Substitutions in a nanobody against a Veillonella methyltransferase

The starting design is a 121-residue nanobody (VHH) modelled against methylated-DNA--protein-cysteine methyltransferase from an unclassified Veillonella. Its three CDRs sit over a strand and loop near the target's N-terminus and reach the neighbouring helices. All structures here are computed, and every binding outcome is a prediction from them rather than a measurement.

Target sequence: MSIIYTTYESPLGTLTLYATASALVGLTFPTQSVNFQEPVVIDKTISSPILQQTIQWLDQYFVGQVPTMMIPLAPQGTTFQQKVWSQLQHIPYGTSLTYGELSQRVFNSPIPKGAQAIGSAVGANPISLIIPCHRVLGKGKALTGYTGGLSIKRALLSIENISFVDK

Starting nanobody: QVQLVETGGGLVQPGGSLRLSCTASGFNFKIYRMNWVRQAPGKGLEWLSGIYGLIGATYYADSVKGRFTISRDNAKNTLYLQMNSLQPDDTAVYFCARTRIGYRADDFDYWGQGTQVTVSS

Here is the predicted structure of the unmutated complex.
Amino acid sequence: MSIIYTTYESPLGTLTLYATASALVGLTFPTQSVNFQEPVVIDKTISSPILQQTIQWLDQYFVGQVPTMMIPLAPQGTTFQQKVWSQLQHIPYGTSLTYGELSQRVFNSPIPKGAQAIGSAVGANPISLIIPCHRVLGKGKALTGYTGGLSIKRALLSIENISFVDK
Amino acid sequence: QVQLVETGGGLVQPGGSLRLSCTASGFNFKIYRMNWVRQAPGKGLEWLSGIYGLIGATYYADSVKGRFTISRDNAKNTLYLQMNSLQPDDTAVYFCARTRIGYRADDFDYWGQGTQVTVSS
Repeated sequence: MSIIYTTYESPLGTLTLYATASALVGLTFPTQSVNFQEPVVIDKTISSPILQQTIQWLDQYFVGQVPTMMIPLAPQGTTFQQKVWSQLQHIPYGTSLTYGELSQRVFNSPIPKGAQAIGSAVGANPISLIIPCHRVLGKGKALTGYTGGLSIKRALLSIENISFVDK
Repeated sequence: QVQLVETGGGLVQPGGSLRLSCTASGFNFKIYRMNWVRQAPGKGLEWLSGIYGLIGATYYADSVKGRFTISRDNAKNTLYLQMNSLQPDDTAVYFCARTRIGYRADDFDYWGQGTQVTVSS
């Protein structure tokens, strides 16, 4: 089974979209990369229904709408990473969690734990934007690291009208 | 209605400078990559420079790198091109153009009317 990709010109740079026949497996900003074991081939004609649906999702997002498409997602990662990314998907458009709140959900715990592991998993998100790791902020809504770069995170938060403290 | 209006063209001597402006209306200017493109007499279109609105990244054709500087003021919905060290082969109509958001955004969806730049002694 191969992975096909295409590019999307966005307000934040050229995005790269990666899909199998059945699911989206990657969405990267220009400063990110992902490695796949499968062969990766360009989709010159955008023949993939998954890539077509993802393009439509992005079209809505970047004009300030809440996208309505249900995109099947299959991010590749460890069991722990998958659990973190699943919790990220539950953060609604226009809202945020702190890393501590995310930790509580991931571990089903009243006390935050595993801060380094949570941060590392959030940063390893292979499907940026659609798995909304940009909606996770530091204590007090502090703007903190983002694998795509802080300028991209700031822009995504602004598009969704999510308040944050910029230091 | 999407509208792009270029100003600032004119006659300048070799080695001179000009600053072009492009005022945008009718769309959310800050989310679009904006570009400068020129057409010299009897020639095709030549892309010169582009700038992203939200992240501010800039790009230049090799032919103008180091001489031209693209910038934008999102509060004024205005795109700029500072052109230095102008030579006669920079003589052209200069267009402001908007990049389409989406896949295969290698075409521009809206263009200004253009402003004439003439470099002659």

Numbering is sequential along each chain, with no antibody scheme applied. The target's Glu9 makes a salt bridge with binder Arg33, a hydrogen bond with binder Tyr52 and a backbone hydrogen bond with binder Gly102, while binder Ala105 rests against it. The binder's Ile31, Tyr52, Leu54 and Ile101 surround target Pro11. Binder Leu54 and Ile55 cover target Leu12 and an adjacent helix, and binder Tyr103 lies against the target's Ile46 and Ile55. This design is the first parent sequence.

Mutant 1. With the parent sequence as the baseline, Tyr52 to Phe in CDR2 sharply lowers predicted affinity. The tyrosine hydrogen-bonds to target Glu9 and lies against Pro11 and Gly13, whereas the mutant cannot be placed reliably. Only the hydroxyl is removed, which suggests that its hydrogen bond matters.

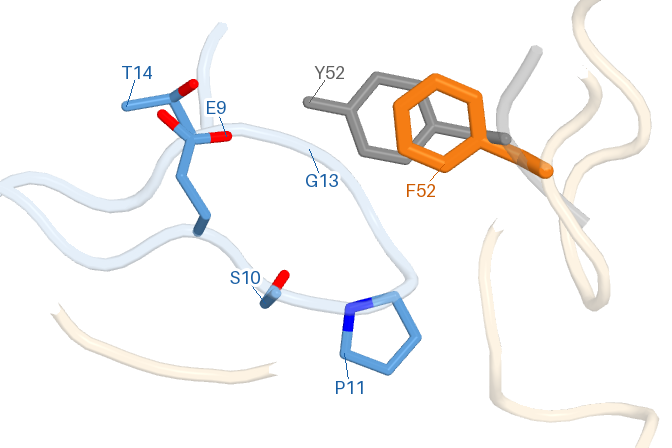
Tyr52 to Phe, with the old side chain in gray, the new one in orange and target residues, including Glu9, Pro11 and Gly13, in blue. Each close-up shows one of several predicted models, with close polar atoms joined by dashes; the discussion ignores those that don't recur across predictions.

Mutant 2. The predicted effect on affinity of Ile101 to Lys in CDR3 is strongly detrimental. Isoleucine sits against target Tyr8 and Pro11, and no dependable pose emerges with lysine. A charged group probably suits those largely nonpolar rings poorly.

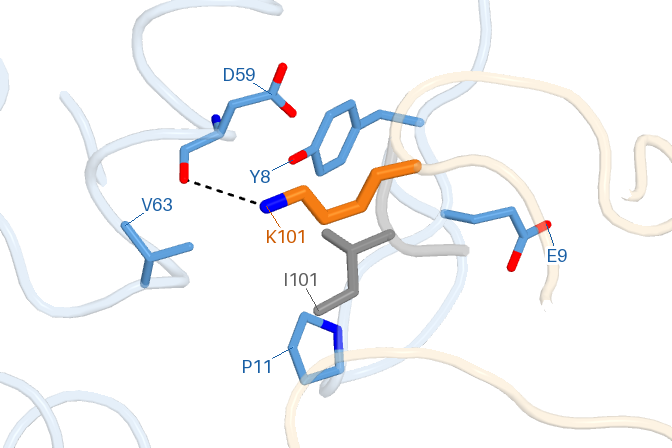
Ile101 to Lys near target Tyr8, Pro11 and Asp59.

Mutant 3. If Arg33 to His is engineered into CDR1, the target is expected to find the binder a much looser partner. The mutant's placement is uncertain, but histidine is shorter and mostly neutral, so it is unlikely to reproduce arginine's attraction to target Glu9.

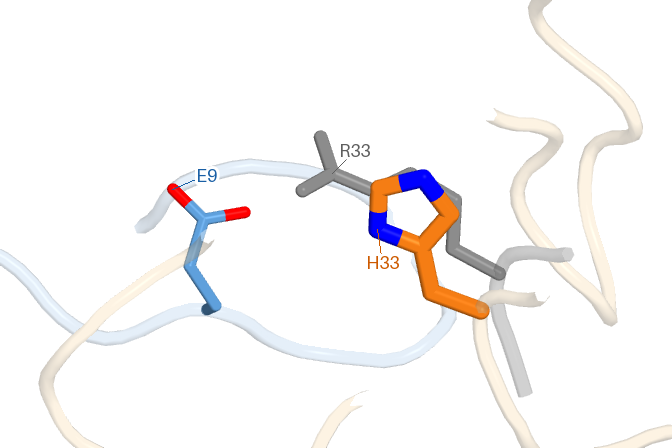
Arg33 to His beside target Glu9.

Mutant 4. What Tyr52 to Asn does, basically, is cut predicted binding severely. There is no trustworthy pose to inspect. Asparagine can donate a hydrogen bond, but is probably too short to reach target Glu9 while covering Pro11 and Gly13 as tyrosine does.

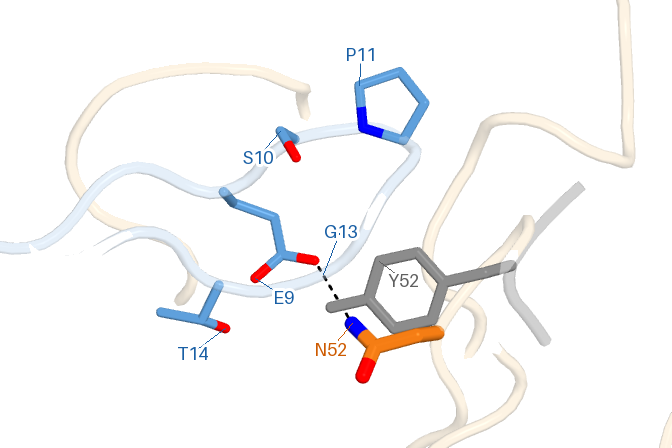
Tyr52 to Asn with target Glu9, Pro11 and Gly13.

Mutant 5. Relative to the parent sequence, binder Ile55 to Asp in CDR2 plus Tyr103 to Asn in CDR3 greatly lowers computed affinity. The former position touches target Leu12 and Ile152, the latter target Ile46 and Ile55. Small polar groups plausibly suit these greasy patches badly, but with two substitutions and no reliable pose, neither can be singled out.

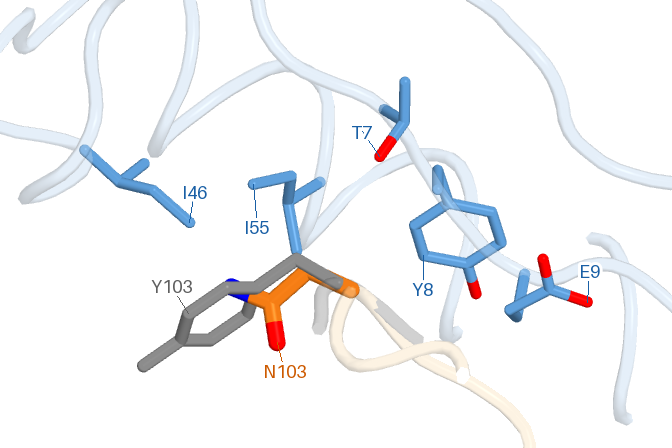
Tyr103 to Asn near the target's Ile46 and Ile55.

Mutant 6. The modelled effect of Tyr52 to Trp is highly detrimental, and the complex has no well-defined arrangement. Tryptophan keeps an aromatic ring and a donor, but its bulk and geometry probably cannot match tyrosine's fit along target Glu9, Pro11 and Gly13.

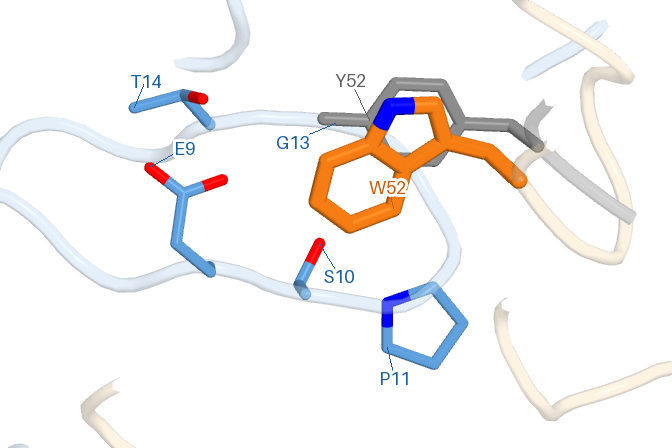
Tyr52 to Trp with target Glu9, Pro11 and Gly13.

Mutant 7. Put Ala105 to Ser into CDR3, and the target is predicted to find a tighter partner. Both residues rest against target Glu9. A small polar side chain may suit that acidic neighbour, though no new hydrogen bond appears to explain the gain. Ser105 joins the parent sequence.

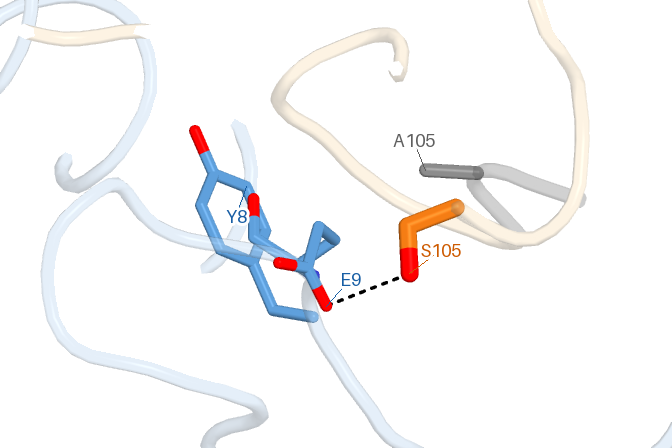
Ala105 to Ser beside target Tyr8 and Glu9.

Mutant 8. What Ile101 to Arg does is reduce expected binding drastically. Isoleucine's fit against target Tyr8 and Pro11 gives way to an uncertain pose. As with lysine, a long charged side chain seems a poor replacement for a compact hydrophobic one.

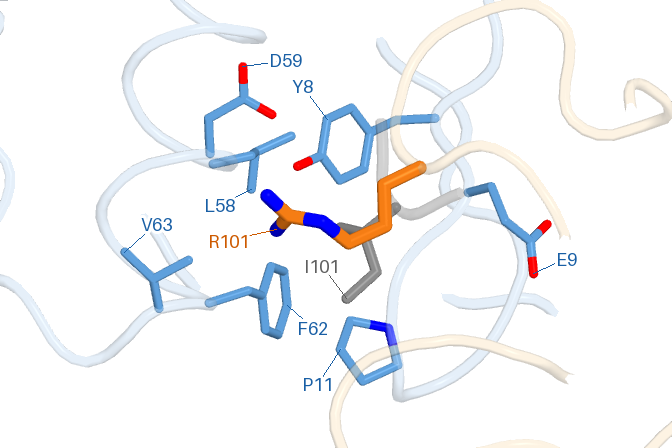
Ile101 to Arg among target Tyr8, Pro11, Asp59 and Phe62.

Mutant 9. Against the parent sequence, Ile101 to Leu with Ser105 to Pro lowers predicted affinity steeply, leaving no credible pose. Leucine's different branching could spoil the fit at target Tyr8 and Pro11, or proline could distort CDR3 beside target Glu9. This pair cannot separate those possibilities.

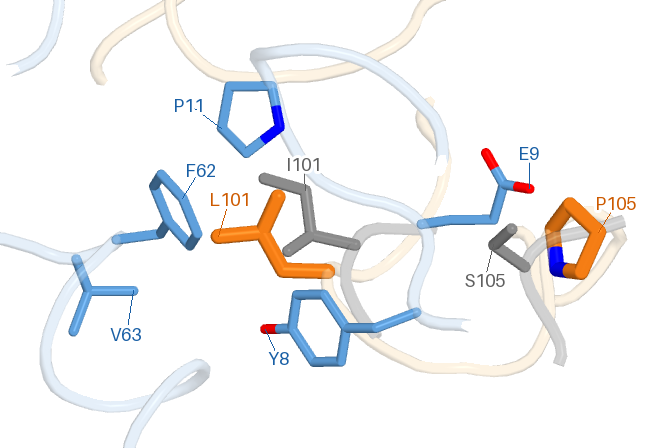
Ile101 to Leu and Ser105 to Pro near target Tyr8, Glu9 and Pro11.

Mutant 10. The computed effect of Arg33 to Lys on affinity is beneficial. In the Ser105 parent sequence, arginine only grazes target Glu9, without the original salt bridge, and lysine does the same. The positive charge is preserved, but the contacts do not explain the improvement. Lys33 is carried forward alongside Ser105.

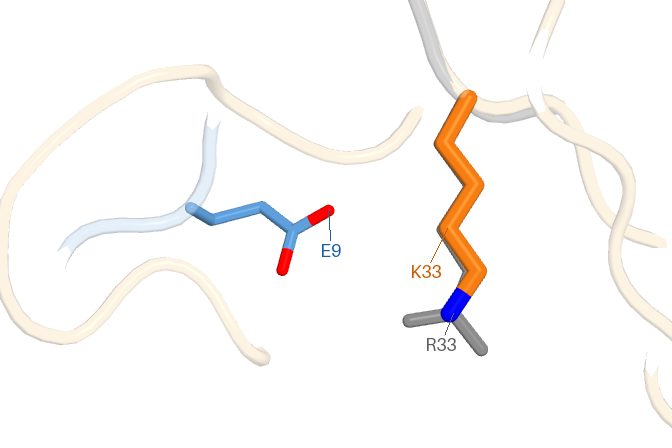
Arg33 to Lys beside target Glu9.

Mutant 11. With Lys33 to Tyr and Tyr103 to Phe built in, the binder is predicted to be a far looser partner. Tyr33 makes no lasting target contact. Tyr103 by now hydrogen-bonds to the backbone of target Lys44; phenylalanine loses that bond and target Ile55, keeping only Ile46. Binder Tyr52 and Thr99 also stop packing against target Glu9, so the disruption seems to spread, whichever substitution causes it.

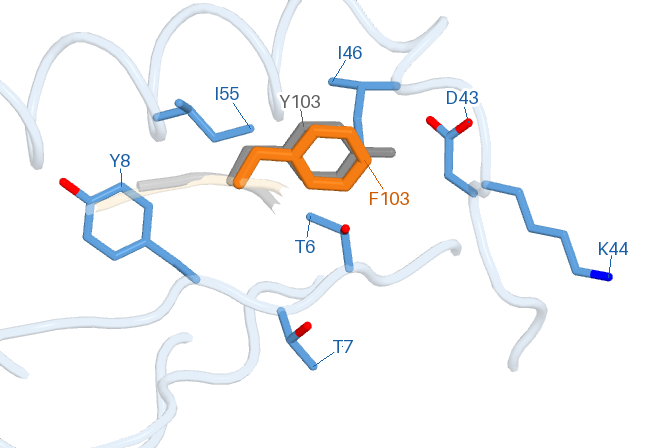
Tyr103 to Phe with target Lys44, Ile46 and Ile55.

Mutant 12. What Tyr52 to Phe does in the updated parent sequence is again reduce predicted binding sharply. Phenylalanine keeps contact with target Gly13 but loses the hydrogen bond to Glu9 and the packing against Glu9 and Pro11. The hydroxyl may therefore help hold the whole ring in place.

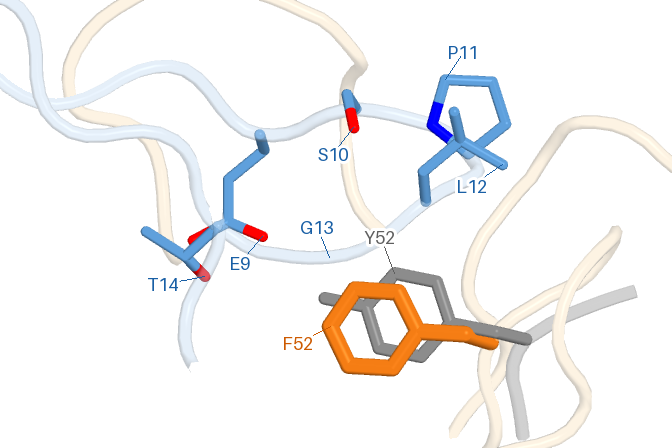
Tyr52 to Phe along the target stretch from Glu9 to Thr14.

Mutant 13. From the same baseline, Tyr52 to Asn greatly lowers modelled affinity. All that remains of tyrosine's contacts is a glancing touch on target Gly13, and binder Thr99 loses target Glu9 too. This supports the idea that asparagine lacks the reach.

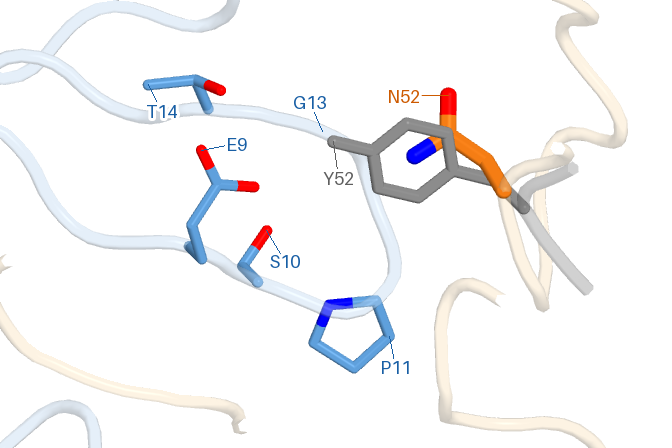
Tyr52 to Asn beside target Glu9, Pro11 and Gly13.

Mutant 14. The expected effect of Tyr52 to Asp together with Arg104 to Ile in CDR3 is severely detrimental, with no convincing pose. Arg104 only brushes target Thr7, whereas aspartate replaces a hydrogen-bonding ring with a like charge near target Glu9. Position 52 is the likelier cause, although it is not isolated here.

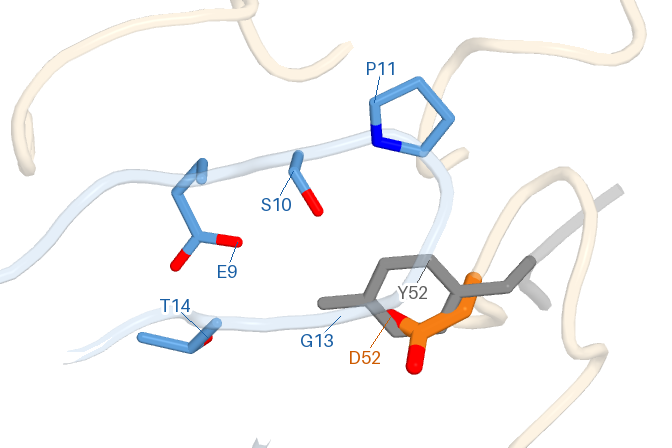
Tyr52 to Asp with target Glu9, Pro11 and Gly13.

Mutant 15. If Tyr103 to Ser is introduced, the target is predicted to find an essentially unchanged partner. Contacts with target Lys44, Ile46 and Ile55 give way to a backbone hydrogen bond with Glu9. Binder Arg104 gains hydrogen bonds to target Thr7 and Lys44, while binder Tyr52 loses packing against Glu9 and Pro11. Gains and losses apparently cancel, and the parent sequence keeps Tyr103.

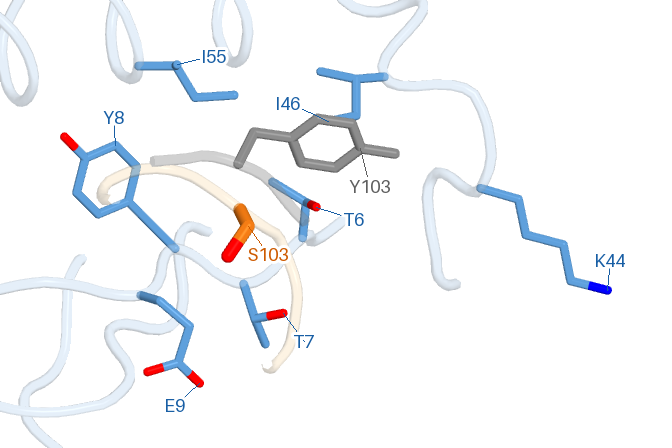
Tyr103 to Ser among target Thr7, Glu9, Lys44, Ile46 and Ile55.

Mutant 16. What Leu54 to Met in CDR2 and Arg104 to Gly do together is boost predicted binding. In the parent sequence, Leu54 touches only target Pro11 and Leu12. Methionine keeps both and reaches Ala155 and Ile159 on the helix, contacts leucine had in the starting design. Gly104, like arginine, just skims target Thr7. The longer hydrophobic side chain may help, but so might glycine's backbone freedom, and both substitutions are kept.

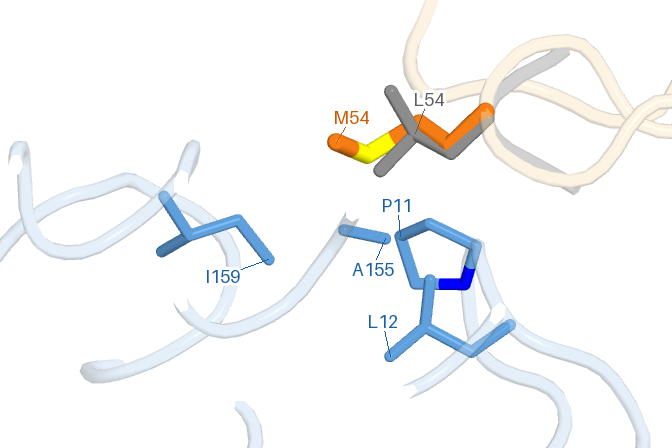
Leu54 to Met with target Pro11, Leu12, Ala155 and Ile159.

The best design overall combines Arg33 to Lys, Leu54 to Met, Arg104 to Gly and Ala105 to Ser, and its predicted binding is far better than that of the starting design.

Final nanobody: QVQLVETGGGLVQPGGSLRLSCTASGFNFKIYKMNWVRQAPGKGLEWLSGIYGMIGATYYADSVKGRFTISRDNAKNTLYLQMNSLQPDDTAVYFCARTRIGYGSDDFDYWGQGTQVTVSS

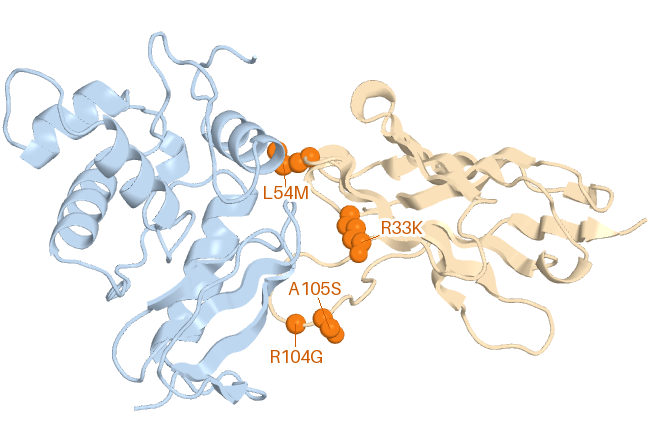
The final complex, with the target in pale blue, the binder in pale orange and side chains that differ from the start as orange spheres.

So what does this target want? The predictions favor a binder that meets target Glu9 with hydrogen bonds and covers Pro11 and Leu12 with hydrophobic side chains. Tyr52 and the Gly102 backbone supply the binder's hydrogen bonds, and Thr99 packs alongside. Binder Ile31 and Ile101 cover the proline, while binder Met54 and Ile55 bridge from the target loop to its helix. Around this core, the models prefer lysine at binder position 33 and serine at 105, and accept serine at 103. Binder Asp106 ends up near the like charge of target Glu9, a possible liability that remains untested.

The predictions argue most consistently against replacing binder Tyr52, even with another aromatic, or putting a long positive side chain at 101. They also disfavor both mutants that lose the positive charge at 33. Aspartate at binder position 55 and proline at 105 deserve caution, although each is seen only alongside another substitution.